Questions on a minibinder for a lineage-specific thermal regulator protein

The target is the lineage-specific thermal regulator protein from Planctomycetaceae: MTDKTSEKASIDKFDSQLMRGSLDLMILAVLDRDRQYGYSILQELRDASAEKVDLKAGTLYPILHRLEAEKLIRSKWDESTGRKRKWYELTKAGHKRLQQQAQTWHAYVNCIQSLLPPSLAQPLPAT

The starting binder is: MSKKLTEEQVDELDQIMWEFFEEKIEEIERKNGRPPTEEEYDELIKEGEELFEKVEAELLREN

Structure prediction before any mutation:
């Protein structure tokens, strides 16, 4: 038996959590490709989204700090370039979190696709 | 009229932003004996966005 009240509350919370986790998902995904400096994460996000992601540094750095405090990423100082820079990279827990968030994102997208009117529910050509 | 920072300016901005948040977060942790709350992070984000815009504008003006 499905609790419709609980399901509706889950959808509302899921929508709020998905919006928040979208930035986490994007940052974790960038770091999965390669370790990065903080500012290079902004460049990767901008490039990958055709400039639709307008993440400011004031938003990025607190997120990086939180992800490091949650042990999802770690940082290392690098002086090999003659300047002191901080690299960020995923931990094992970070890779796991990325996988979980990607699954949630796919479920969200599938839900939207199943609810769209038939004329708008036709998917793009298969990849 | 370039809207881009040079690589050297990017490094400077990154260091300024990192130092700002590290200092502010350490201050909160020292004062309160705990990590910042989400509300405290939200306040720091506002301050950080203001700082970023100010420093970026100053750096671009030097180009």
């Amino acid at each position: 038996m499905t609790d419709k009240t609980s399901e509706k509350a889950s959808i509302d919370k899921f929508d709020s959590q998905l919006m928040r986790g979208s930035l986490d998902l994007m940052i974790l995904a960038v770091l999965d490709r390669d370790r990065q400096y903080g500012y290079s994460i902004l460049q990767e996000l901008r490039d990958a989204s055709a400039e639709k992601v307008d993440l400011k540094a004031g938003t990025l750095y607190p997120i990086l700090h939180r992800l490091e405090a949650e042990k999802l990423i770690r940082s290392k100082w690098d002086e090999s370039t003659g300047r002191k820079r901080k690299w960020y990279e995923l931990t094992k827990a970070g890779h796991k979190r990325l996988q979980q968030q990607a699954q949630t994102w796919h479920a969200y997208v599938n839900c939207i696709q199943s609810l769209l009117p038939p004329s708008l529910a036709q998917p793009l050509p298969a990849t | 009229m370039s809207k881009k920072l040079t690589e050297e300016q990017v490094d400077e901005l990154d260091q300024i932003m990192w130092e700002f948040f590290e200092e502010k977060i350490e201050e909160i942790e020292r004062k309160n004996g705990r990590p910042p709350t989400e509300e405290e992070y939200d306040e720091l984000i506002k301050e950080g966005e203001e700082l970023f815009e100010k420093v970026e504008a100053e750096l671009l003006r030097e180009n």

Every structure and outcome here comes from computation, and no affinity has been measured.

Could E12D give the binder a tighter hold on the target? No, the predicted hold stays similar. Position 12, in the binder's first helix, makes no steady target contact as glutamate or as the shorter aspartate. Binder W18 picks up a contact with target Y88, to no evident benefit. The starting binder remains the parent sequence, the best so far, against which each new design is compared.

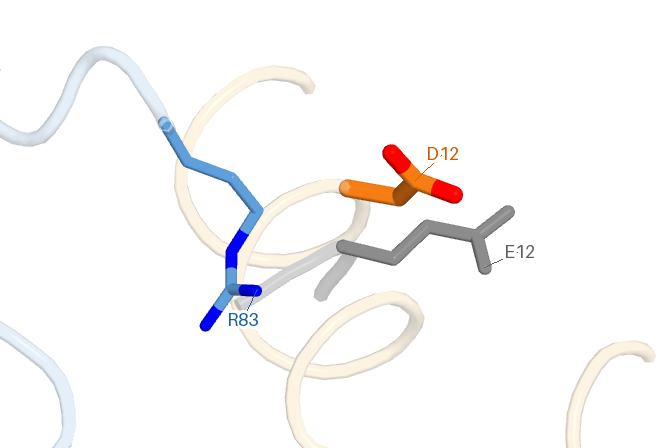
E12D near target R83, with the old side chain gray, the new one orange and target residues blue. The close-ups each come from a single predicted structure, whose polar contacts are dashed; the description keeps to bonds found in a majority of the models.

Does F21A make the binder bind better? No, predicted binding stays about the same. In the first helix, F21 rests against target G58, Y61 and P62. Alanine still reaches Y61 and P62, and binder W18 gains a contact with Y61, so the phenyl ring appears dispensable. The parent sequence keeps F21.

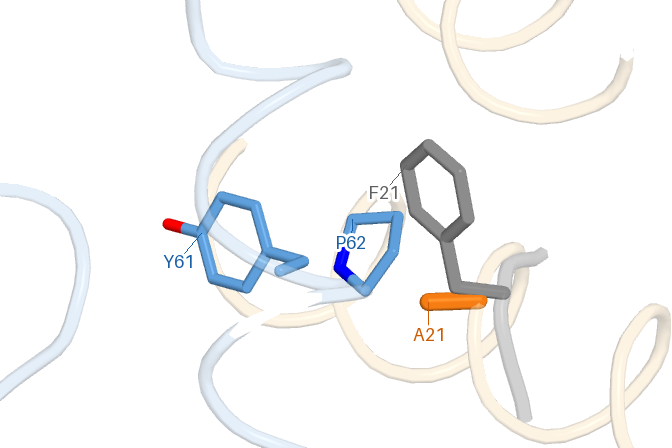
F21A with target Y61 and P62, the old binder laid onto the new pose.

Would you expect I25T to help this binder engage the target? No, it is predicted to hinder engagement. I25, further along the first helix, lies against target H65, whereas the threonine design has no reliable placement on the target. Threonine is smaller and more polar, so lost hydrophobic surface is a plausible cause. I25 stays.

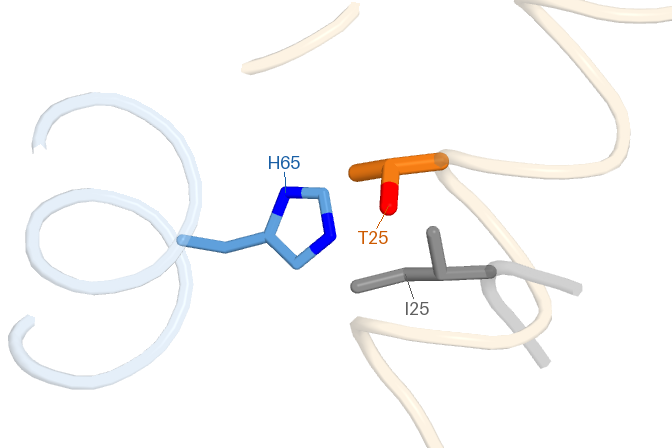
I25T with target H65.

How would you characterise the binding outcome of E12Y? Predicted binding is essentially unchanged. Even a large aromatic side chain finds no lasting contact from here, which suggests that position 12 lies outside the interface. The mutation is set aside.

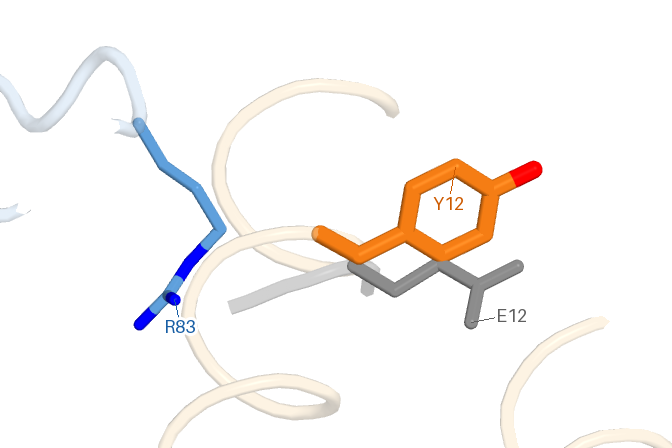
E12Y near target R83.

Might E49Q tighten the binder's hold? Yes, the modelled hold is tighter. E49, in the second helix, only grazes target G58. Glutamine lies against target K56 and hydrogen bonds to the backbone of A57 and G58. Its neutral amide can donate hydrogen bonds as well as accept them, which probably suits this backbone better than a carboxylate does. E49Q enters the parent sequence.

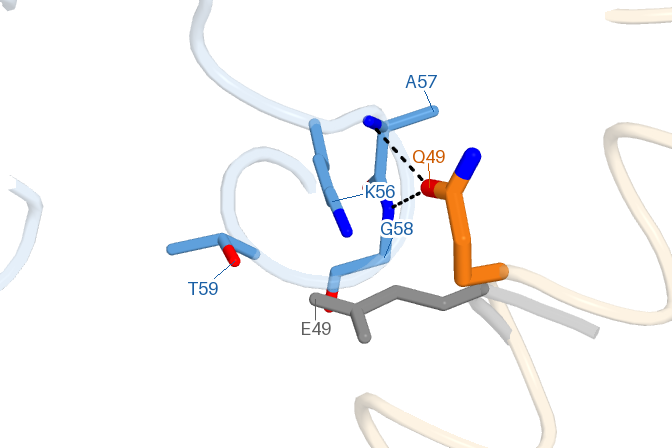
E49Q with target K56, A57, G58 and T59.

Do E7W, D11E and E38D together improve binding? No, predicted binding is far worse, and no convincing complex emerges. In the parent sequence, binder D11 forms salt bridges with target R83 and R85, E7 brushes the same pair, and E38 in the second helix lightly touches target R20. The mutations remove one acid and change the reach of two others. That may upset the pairing with the arginines, but no single mutation can be blamed, and none is kept.

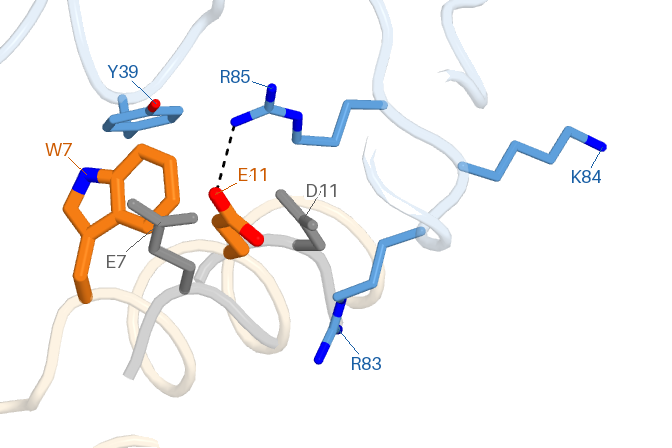
D11E and E7W with target Y39, R83, K84 and R85.

Should E7Q help the binder engage the target? No, engagement is expected to suffer. E7, early in the first helix, makes glancing contact with target R83 and R85. Glutamine makes equally faint contact with Y37 and R85, and binder E8 loses its contact with R83. A negative charge may be useful near these arginines even without close packing. E7 stays.

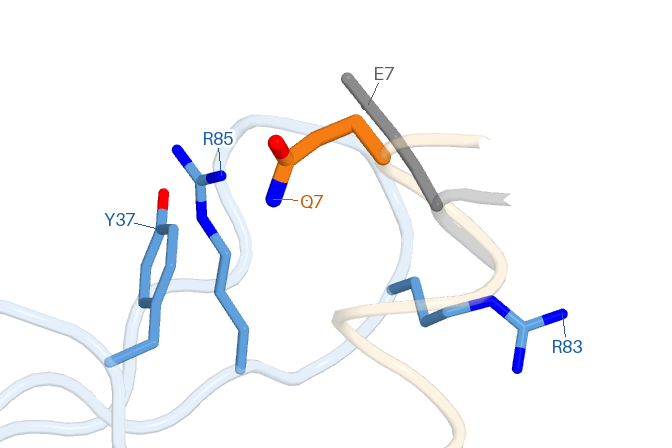
E7Q with target Y37, R83 and R85.

What is the binding outcome of combining L5A, E7D and F21R? Predicted binding is severely impaired, with no dependable pose. Alanine trims the loop leucine that sits against target Y39, aspartate shortens the acid near R83 and R85, and arginine brings a charge to the largely nonpolar patch of G58, Y61 and P62. Any of these could contribute, and all three are dropped.

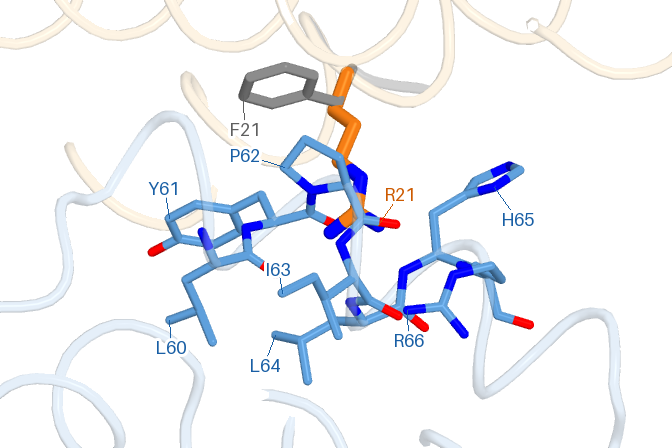
F21R with target L60 through R66, the variant laid onto the earlier design's pose.

Could Q15R give the binder a firmer grip? No, the computed grip stays similar. Q15, in the first helix, just skims target W77. Arginine can stack on aromatic rings, but here it makes no steady contact, and losing so faint a touch seems to cost little. The parent sequence is unchanged.

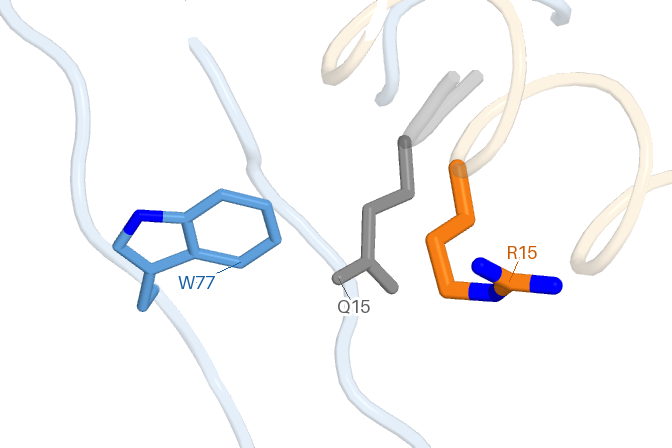
Q15R with target W77.

Do F21N, I25T and Q49E make the binder bind better? No, it is predicted to bind worse. N21 keeps target Y61 and P62 but loses G58. T25 touches and hydrogen bonds to target H65, and binder Y41 gains a contact with R66. E49 lies against target K56 and G58 and retains the backbone hydrogen bond to G58, but loses the one to A57. The result agrees with the earlier preferences for I25 and Q49, though this design cannot separate the effects. All three are discarded.

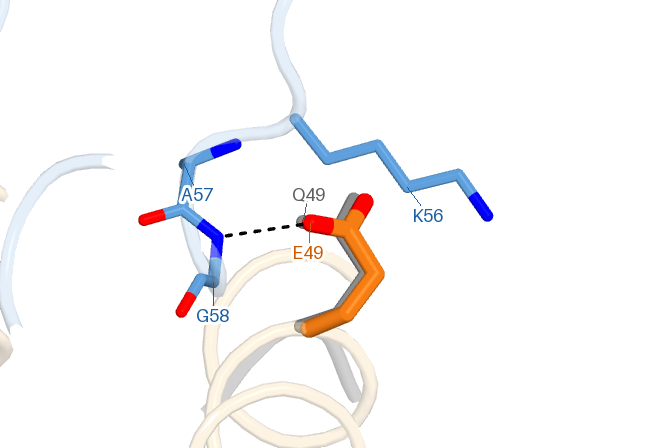
Q49E with target K56, A57 and G58.

Would you expect I25S to aid engagement? No, it is predicted to hinder engagement greatly. Serine loses isoleucine's contact with target H65, and other contacts go too: binder D14's hydrogen bond to the Y39 backbone, W18's contact with W77 and I45's with T59. W18 touches target Y88 instead. Taken with the threonine designs, this suggests that hydrophobic bulk at position 25 helps seat the whole binder. I25 is retained.

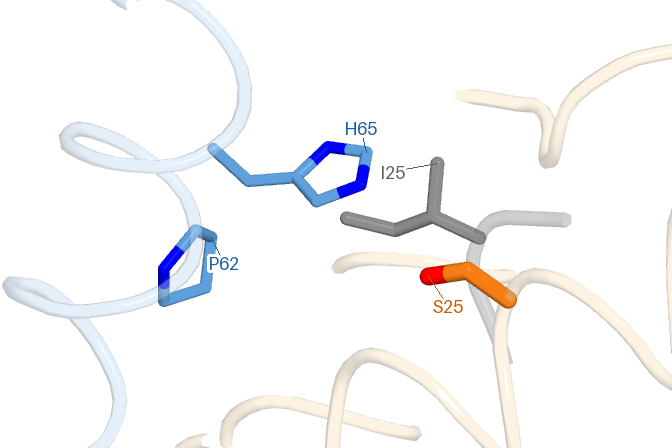
I25S with target P62 and H65.

How would you describe the binding outcome of E7T? Predicted binding is impaired. Glutamate lightly touches target R83 and R85, while the shorter threonine grazes only R83. So small a change in contact explains little, but threonine, like glutamine, removes the negative charge, which is the likelier cause. The parent sequence keeps E7.

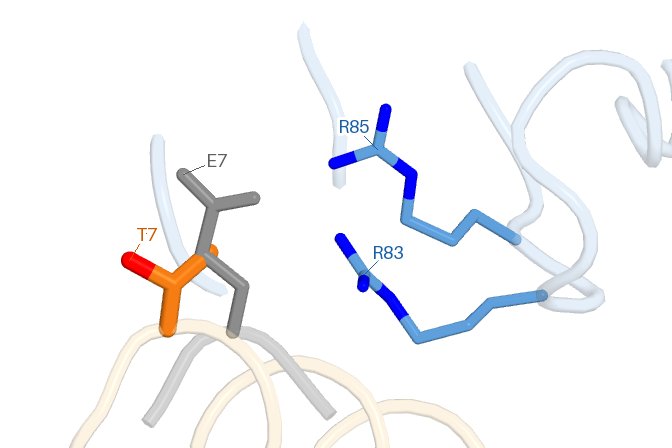
E7T with target R83 and R85.

Could E8Q, F21Y and G48S strengthen the hold? No, the predicted hold is far looser, and the binder finds no credible placement. E8Q neutralises an acid that lies against target R83. F21Y adds a hydroxyl to the ring facing G58, Y61 and P62, and G48S adds a side chain where the second helix skims target G58. Lost charge and crowding are both possible causes, and none of the three is carried forward.

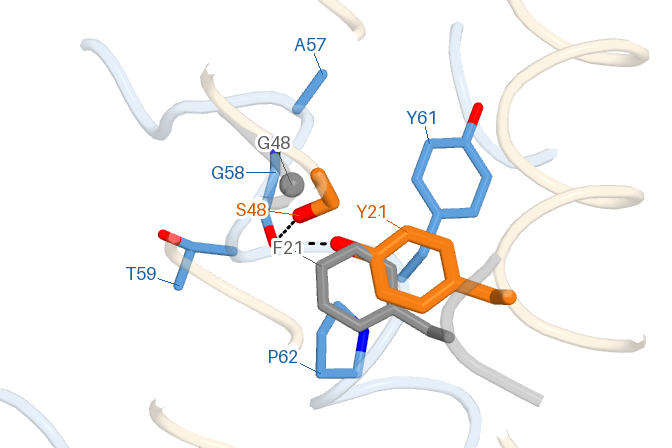
F21Y and G48S with target A57, G58, T59, Y61 and P62.

Does D14V make the binder bind better? No, it is predicted to bind far worse, without a trustworthy pose. From the first helix, D14 hydrogen bonds to the backbone of target Y39 and to Y61, which it also rests against. Valine's side chain can make neither bond, so the design probably loses a polar anchor. D14 stays.

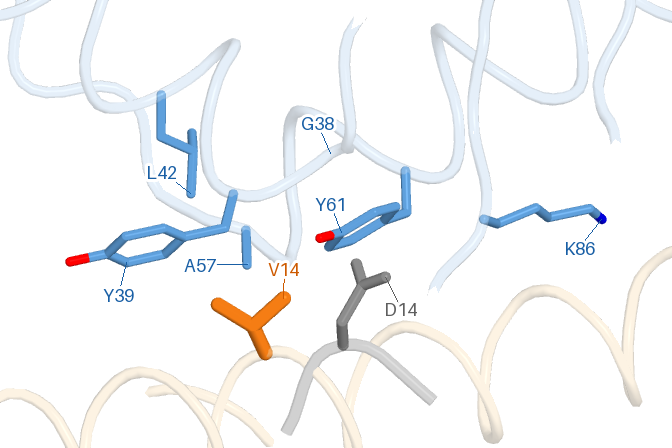
D14V with target G38, Y39, L42, A57, Y61 and K86.

Would you expect V10I, F21A and E62Q to help engagement? Yes, the prediction is that they help. In the first helix, V10 touches target Y39, and the longer isoleucine reaches both Y37 and Y39. A21 keeps only Y61 of phenylalanine's three partners, and binder position 62 has no steady contact before or after. Binder E7 also gains a salt bridge with target R85. Since F21A made little difference earlier, the extra packing of I10 is an appealing explanation, but it is never tested alone. All three join the parent sequence.

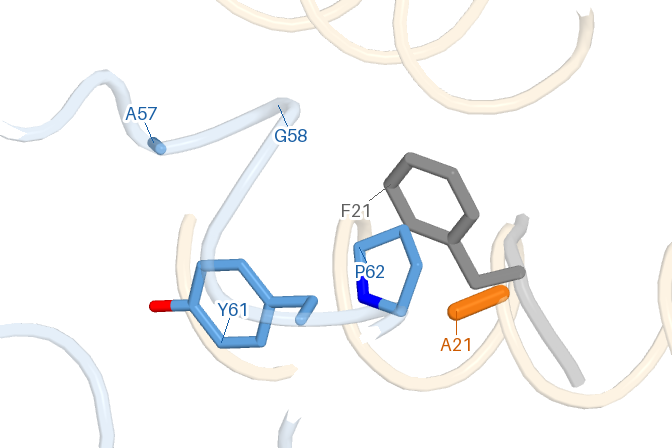
F21A with target A57, G58, Y61 and P62.

How would you characterise the binding outcome of I45A? Predicted binding is greatly improved. In the second helix, I45 presses against target G58, T59 and P62, while alanine touches only T59. The lost contacts do not explain the gain. Perhaps the branched side chain crowds this part of the target's helix, and the helix-friendly alanine allows a better fit. I45A is kept.

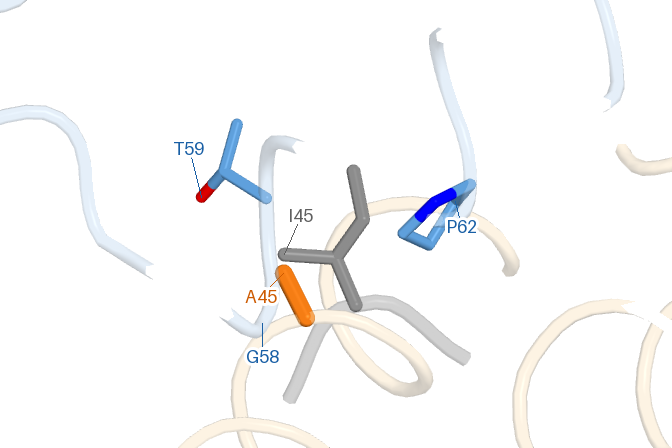
I45A with target G58, T59 and P62.

Which design is best overall? It is this last one, carrying V10I, F21A, I45A, E49Q and E62Q. It has a confidently modelled interface and is predicted to bind far better than the starting binder.

Its sequence is: MSKKLTEEQIDELDQIMWEFAEEKIEEIERKNGRPPTEEEYDELAKEGQELFEKVEAELLRQN

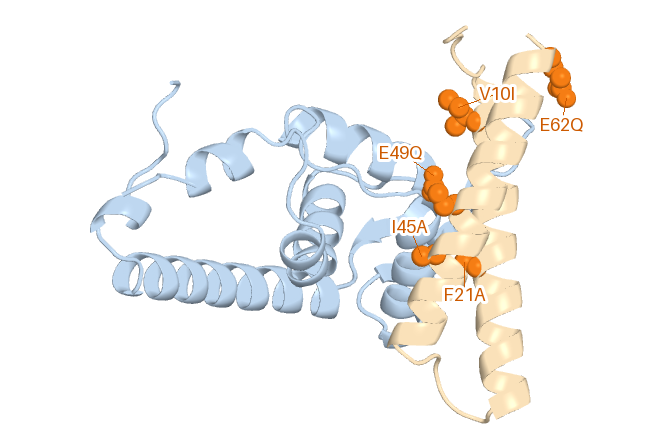
The final complex, with the target pale blue, the binder pale orange and side chains that differ from the start as orange spheres.

What does this target want from a binder? The predictions favor two hydrogen-bonding anchors: aspartate at binder position 14, for target Y61 and the G38 and Y39 backbone, and glutamine at 49, for the A57 and G58 backbone. They also favor glutamate at 7, which joins binder E8 and D11 beside target R83 and R85. Binder E38 and D42 pair with target R20 in the final model, though neither is tested alone.

Hydrophobic side chains supply much of the remaining modelled interface. Binder L5, I10, L13 and F52 gather around target Y39, M17 and W18 meet Y61, and W18 also reaches W77 and K86. Along the target's helix from T59 to H65, the predictions favor isoleucine at binder position 25 and alanine at 45, with alanine sufficient at 21. They argue against valine at 14, small polar residues at 25, a neutral residue at 7 and a return to glutamate at 49 or isoleucine at 45, while the mutations tried at 12 and 15 make little difference.